# Engineering a nanobody against immunity protein 50

The target was immunity protein 50 of a polymorphic toxin system from the Rhizobium/Agrobacterium group.

Target sequence: MKAVAEKLVWTDADFADMGWHDAQLYSISFPDDNHQIRLDIDYIFNWHWQNNHCLGWDVAPCDIIFQSVSDLRIDIDMRNNFPLCINDIRRSNKRATGTFTSWDYAVELDLGVIKFVATGYTQTLRQQPIFSNSQSLTHR

Starting nanobody, numbered sequentially along the chain: QLQLVESGGGLVQAGGSLRLSCTASGSIFVIGWFRQGPGKEREFVAYIIWESGSTYYADSVKGRFTISRDNAKNTLYLQMNSLKSEDTAVYYCAAVGLSDLSLQVWGKGTRVTVSS

Predicted structure:
Amino acid sequence: MKAVAEKLVWTDADFADMGWHDAQLYSISFPDDNHQIRLDIDYIFNWHWQNNHCLGWDVAPCDIIFQSVSDLRIDIDMRNNFPLCINDIRRSNKRATGTFTSWDYAVELDLGVIKFVATGYTQTLRQQPIFSNSQSLTHR
Amino acid sequence: QLQLVESGGGLVQAGGSLRLSCTASGSIFVIGWFRQGPGKEREFVAYIIWESGSTYYADSVKGRFTISRDNAKNTLYLQMNSLKSEDTAVYYCAAVGLSDLSLQVWGKGTRVTVSS
């Protein structure tokens, strides 16, 4: 809760403390000369439980930018189901080559998956988290 | 070892304006302003992503404060207009540098007092 008020950037060093389940995904940028992928998401920072009921969520619009991306594969079948929801972001197969460390990343979605290799990521807020009775923000 | 030095704080009458500066000693990924009022927790004010120039503001300051940067001087600015007594606080610059994206550094702060 308060960590968000004072922290500007989350990285792959924070991976074990981050959870993307139920985050809505609004867009993905394709890599260009910078070899980056940007995901536009509504990240859930906190679930407010009382008596076995979730009363609401602290949600913020975030950008996740993955660095040094290669081997990008996108397999998504949305048809008319908008927006996409992230089930989880997983990583495996840590590799160290010289000064670089990379992982295989899988962004698992309700309607597909995005897979790639990356050396890390940054996640930044576009707004401070607000309490909401929805897991996603309105007025996107 | 990114270092931040704030300046520009002072005493100003309500409705007035003040400009804060924060000079950084190294390459910046993201940099912004936080503030801590008397008896309050430190709160976000505004920040900018250095490369893109994208800016973000707390709702309490939108339309009154403007964050900007000067790439040549490696300096962040906060232009504060239409100041209110509730803007009284110590204003802190905070940044994450390109050399270590996991490390957020803070300046020592600059005091702003808004009198009625």

All structures and binding effects described here were predicted by computation, not measured in a laboratory.

## The binder's framework and loops along target residues 6–9 and 122–128

Step 1. Carrying Ile49Lys, the binder was predicted to bind better than the starting design. Its Ile49 had only grazed target Thr124, whereas the lysine formed a hydrogen bond to that threonine and a salt bridge with target Asp63. A long side chain ending in a positive charge probably suited this polar, acidic patch better than a hydrocarbon did. The variant became the running best.

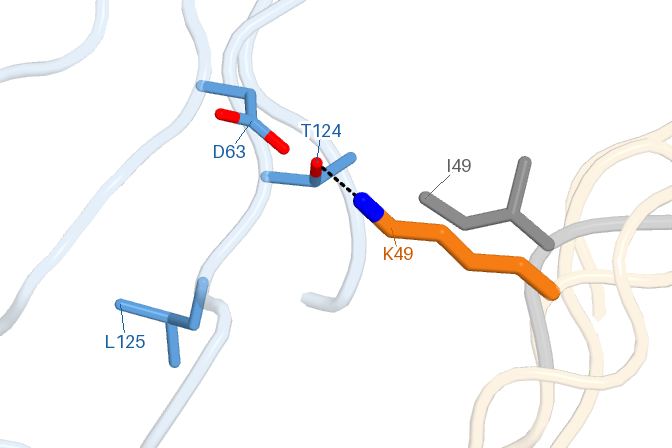
Ile49Lys, with the old side chain in gray, the new one in orange, and target Asp63, Thr124 and Leu125 in blue. Here and below, any dashes link polar atoms that lie close in one sampled model; a bond that most other predictions lack is treated as absent in the text.

Step 2. When Val96Trp was introduced, the computed verdict for binding was severe impairment. Binder Val96 had packed against target Val9, but the variant could not be placed reliably on the target. The indole ring may have been too large for a space that valine already filled. Val96 was retained.

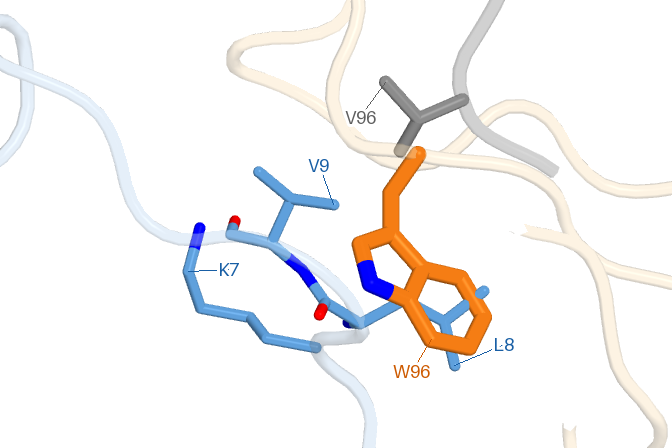
Val96Trp laid onto the earlier design's pose, beside target Lys7, Leu8 and Val9.

Step 3. For the Gln104Met variant, binding was expected to be far weaker than the running best's. Binder Gln104 had hydrogen-bonded to the backbone of target Glu6 and Leu8 while resting against Lys7 and Leu8. Methionine is similar in length but lacks the amide, and it gave no dependable binding geometry. This suggested that the backbone hydrogen bonds mattered, and glutamine stayed.

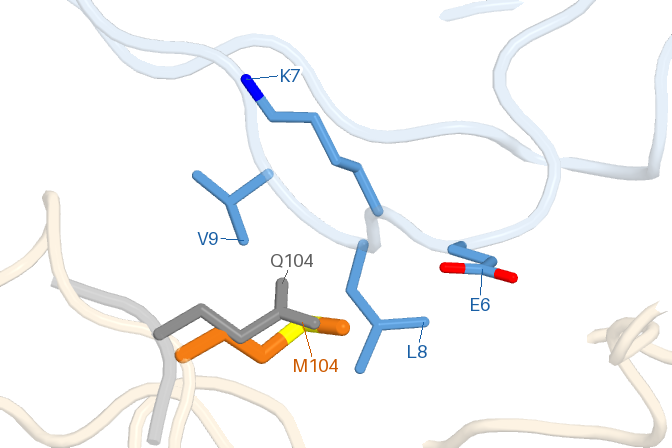
Gln104Met with target Glu6, Lys7, Leu8 and Val9.

Step 4. The likely effect of Phe29Val was much weaker predicted binding. The ring of binder Phe29 had lain against target Val9 and Thr122, joining two segments distant in sequence. Valine made no consistent contact with the target. Although still hydrophobic, it apparently lacked the reach, and the mutation was dropped.

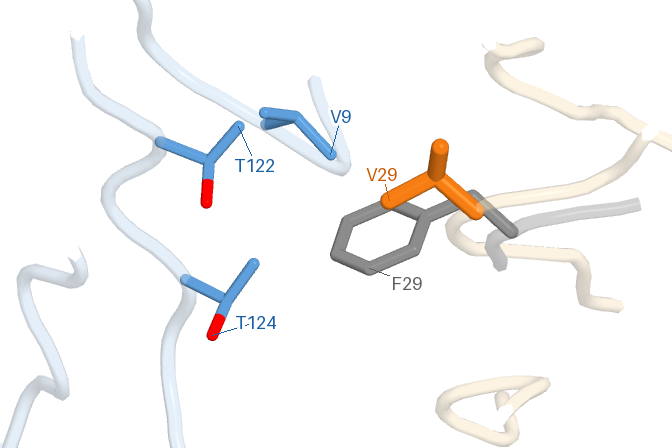
Phe29Val with target Val9, Thr122 and Thr124.

Step 5. Ala94Trp seemed to diminish modelled affinity sharply. Binder Ala94 had only brushed target Leu8, and with tryptophan the arrangement of the complex became uncertain. A light contact need not mean that there is room to spare, and the large ring may have crowded either the target or the binder's own neighboring residues. Alanine was kept.

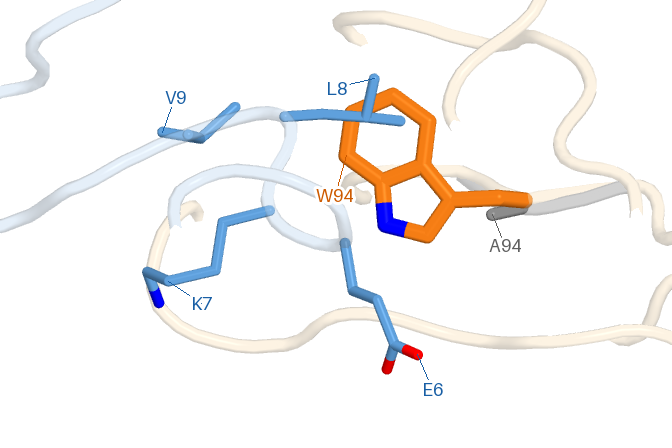
Ala94Trp superimposed on the earlier design's pose, with target Glu6, Lys7, Leu8 and Val9.

Step 6. The Tyr56Met variant was predicted to bind the target better. In the running best, binder Tyr56 had packed against target Arg126, Gln127 and Gln128 and hydrogen-bonded to the Gln128 backbone. Methionine gave up that bond but kept the packing and extended it to target Leu125. Elsewhere, binder Phe34 lost contact with target Ala5. The flexible, nonpolar chain may have fitted the surface well enough to outweigh these losses. The running best now carried Ile49Lys + Tyr56Met.

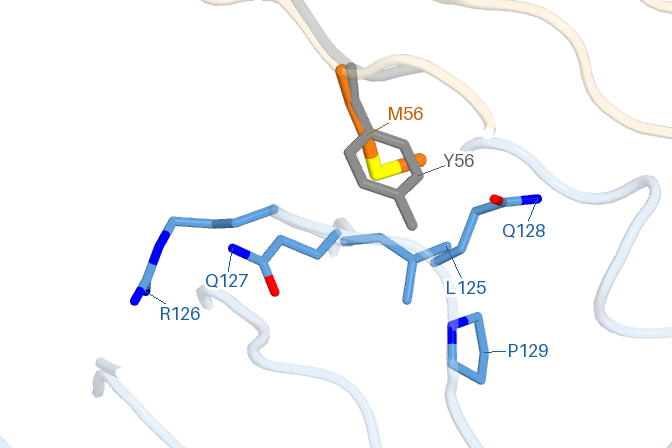
Tyr56Met alongside target Leu125, Arg126, Gln127, Gln128 and Pro129.

## The surface around target Leu8 and Val9

Step 7. With Phe29Gly, the binder was computed to bind far worse than the running best. Glycine removed the side chain that had covered target Val9 and Thr122 and held no stable contact of its own. As with valine, loss of the ring's packing was the plausible cause. Phe29 remained.

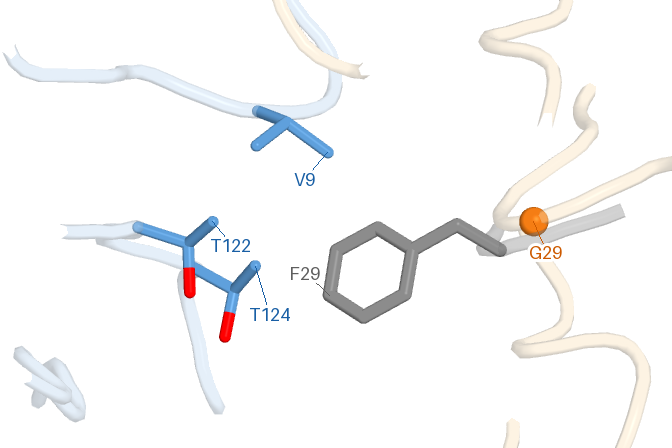
Phe29Gly shown with target Val9, Thr122 and Thr124.

Step 8. Once Ala94Tyr was introduced, the prediction was a large impairment of binding. In place of alanine's marginal contact with target Leu8, there was no trustworthy model of the complex. Tyrosine and tryptophan had now behaved alike, strengthening the inference that binder position 94 had no room for an aromatic ring. The running best was unchanged.

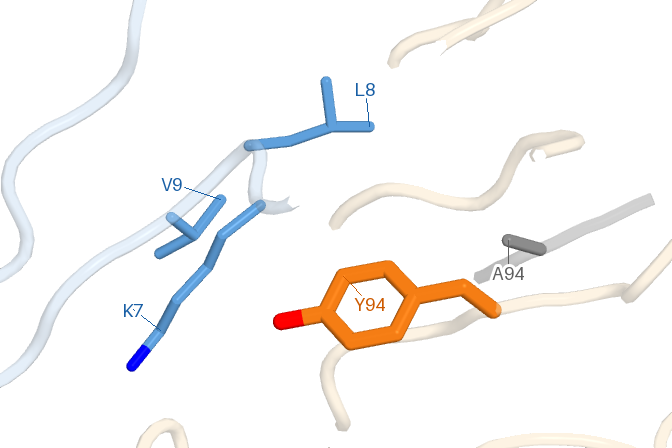
Ala94Tyr with target Lys7, Leu8 and Val9.

Step 9. Gln104Val was expected to bind much more weakly than the running best and was discarded. A short, branched hydrocarbon could not reproduce glutamine's hydrogen bonds to the backbone of target Glu6 and Leu8. Their absence probably contributed, although the variant's placement was too uncertain to show its contacts.

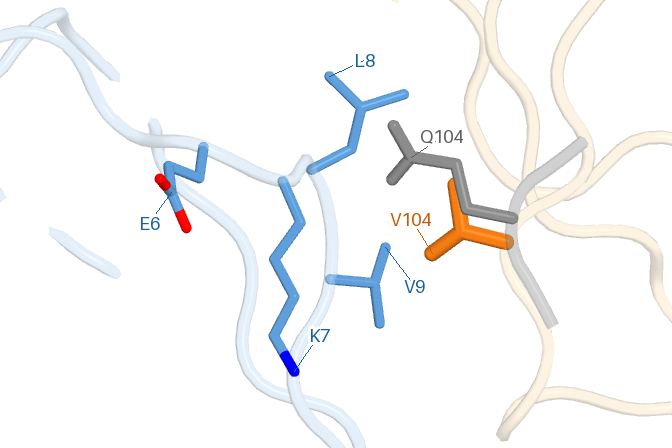
Gln104Val beside the target segment from Glu6 to Val9.

Step 10. The predicted effect of Gln104Leu was also a steep fall in binding, with no well-defined docking geometry. Leucine is closer to glutamine in size than valine is and might have packed against target Lys7 and Leu8, but its side chain cannot form hydrogen bonds. Methionine, valine and leucine differ in shape, so the missing amide was the simplest shared explanation. Gln104 was carried forward.

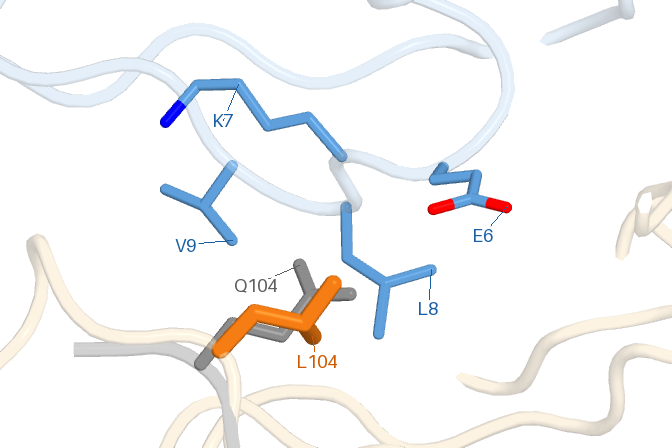
Gln104Leu laid onto the earlier design's pose, with target Glu6, Lys7, Leu8 and Val9.

## Target Asp63, Thr122 and the Thr11–Ala13 edge

Step 11. Lys49Asp appeared to diminish predicted affinity. Binder Lys49 had made a salt bridge with target Asp63, and had both packed against and hydrogen-bonded to Thr124. Aspartate maintained no contact with the target. It was probably too short, and its negative charge would have been poorly matched to Asp63. Lysine stayed.

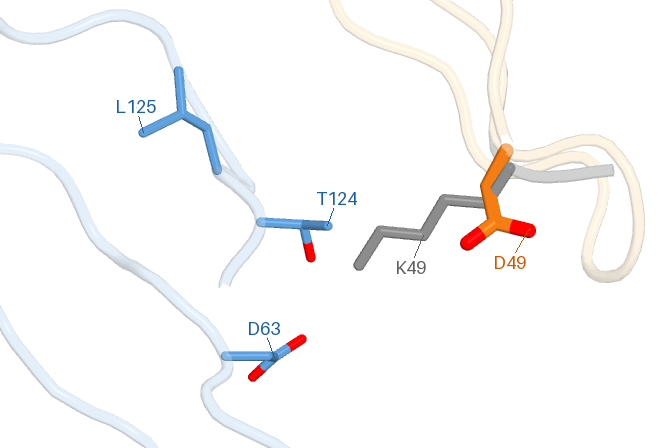
Lys49Asp with target Asp63, Thr124 and Leu125.

Step 12. The Ser102Asp variant was modelled as binding the target far worse. Binder Ser102 had lightly touched target Thr11 and Ala13, and the aspartate variant had no reliable bound position. Neither target residue offers a positive charge to compensate a partly buried carboxylate, but such faint contacts did not explain so large a loss. Serine was retained.

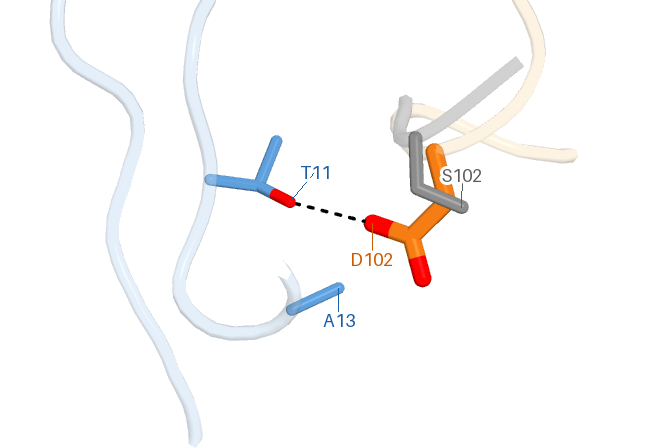
Ser102Asp with target Thr11 and Ala13.

Step 13. Carrying Phe29Gln, the binder was predicted to bind far worse than the running best. Glutamine merely skimmed target Val9 and Thr122, where phenylalanine had packed. Taken with valine and glycine, this suggested that the site called for both reach and a broad nonpolar face. The mutation was not kept.

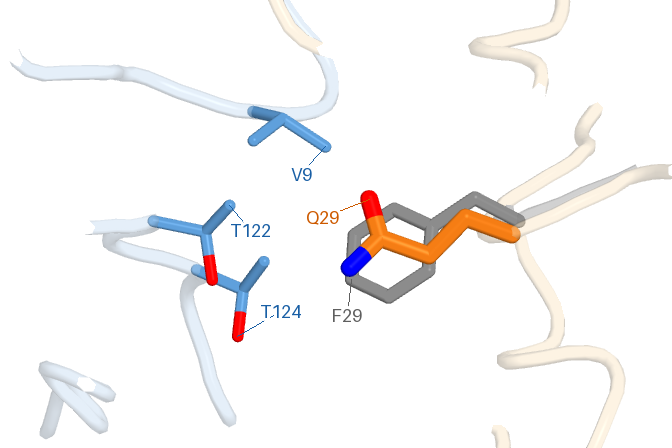
Phe29Gln near target Val9, Thr122 and Thr124.

Step 14. When Leu101Asp was introduced, the computed verdict was greatly impaired binding. In the running best, binder Leu101 rested against target Thr122, whereas aspartate found no steady partner. A carboxylate tends to stay hydrated and was probably a poor substitute for leucine's nonpolar surface. Leu101 remained.

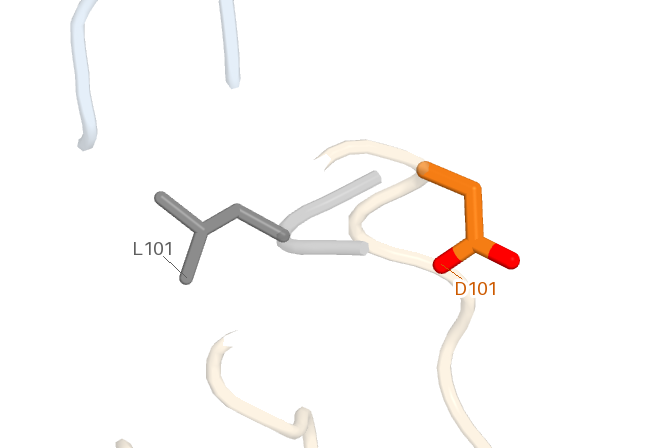
Leu101Asp with the old binder laid onto the new pose and no target residue close enough to be drawn.

Step 15. For the Leu101Arg variant, expected binding was far weaker than the running best's. Arginine still packed against target Thr122, and binder Phe34 even regained its contact with target Ala5, so the contacts did not account for the result. Since charges of both signs had fared badly, the position may have favored a nonpolar residue. Leucine was again kept.

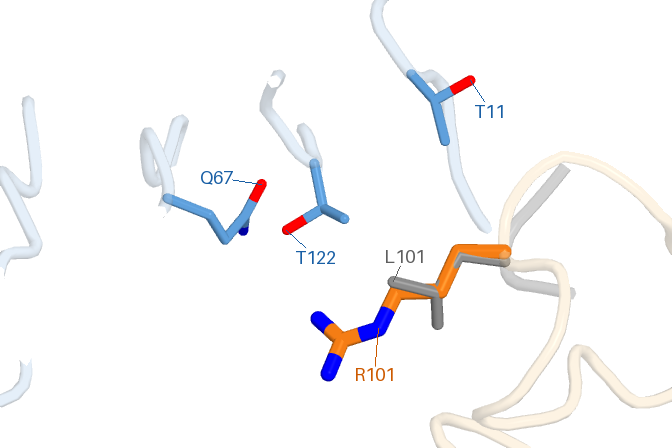
Leu101Arg with target Thr11, Gln67 and Thr122.

## Between target Leu8 and Leu125

Step 16. The likely effect of Tyr47Asn was stronger predicted binding. Binder Tyr47 had packed against target Leu8 and hydrogen-bonded to the backbone of Leu125. Asparagine preserved the Leu8 contact but lost the hydrogen bond, leaving the gain unexplained by contacts alone. The smaller side chain may have let the surrounding surfaces settle together more easily. This variant became the running best.

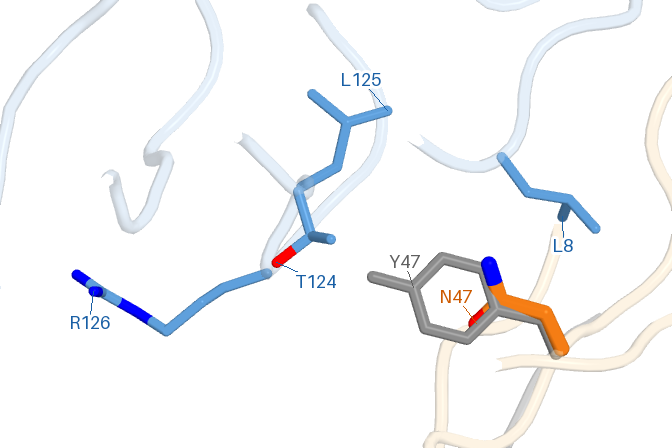
Tyr47Asn with target Leu8, Thr124, Leu125 and Arg126.

## The whole interface

The best design overall was Tyr47Asn + Ile49Lys + Tyr56Met. It was predicted to bind far better than the starting nanobody, and its interface was modelled with confidence.

Final sequence: QLQLVESGGGLVQAGGSLRLSCTASGSIFVIGWFRQGPGKEREFVANIKWESGSTMYADSVKGRFTISRDNAKNTLYLQMNSLKSEDTAVYYCAAVGLSDLSLQVWGKGTRVTVSS

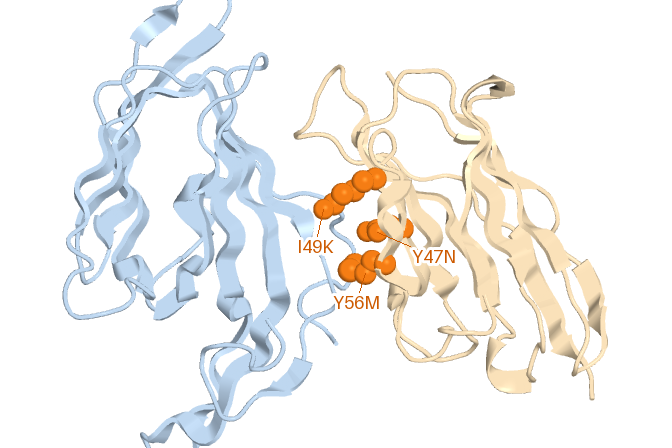
The final complex, with the target in pale blue, the binder in pale orange, and the side chains changed by Tyr47Asn + Ile49Lys + Tyr56Met as orange spheres.

The predictions favored a binder that held target residues 5–9 and 122–128 together. Along the first segment, they favored an amide at binder position 104, hydrogen-bonded to the target backbone, and compact side chains at 94 and 96. Binder Val30, Phe34 and Trp106 added packing and Arg42 formed a salt bridge with target Glu6, although these positions were never varied. The aromatic ring of binder Phe29 spanned both segments.

Along the second segment, the preferred binder residues were nonpolar Leu101 against target Thr122, flexible Met56 across target residues 125–128, and long, positive Lys49 at target Thr124. The lysine's salt bridge with target Asp63 was absent from the final model, so its contact with Thr124 was the more persistent feature. At binder position 47, beside target Leu8, asparagine was favored over the larger tyrosine.

The changes to avoid in the binder, according to the predictions, were aromatic bulk at 94 or 96, hydrophobic replacements for Gln104, smaller or polar replacements for Phe29, a charge of either sign at 101, and aspartate at 49 or 102.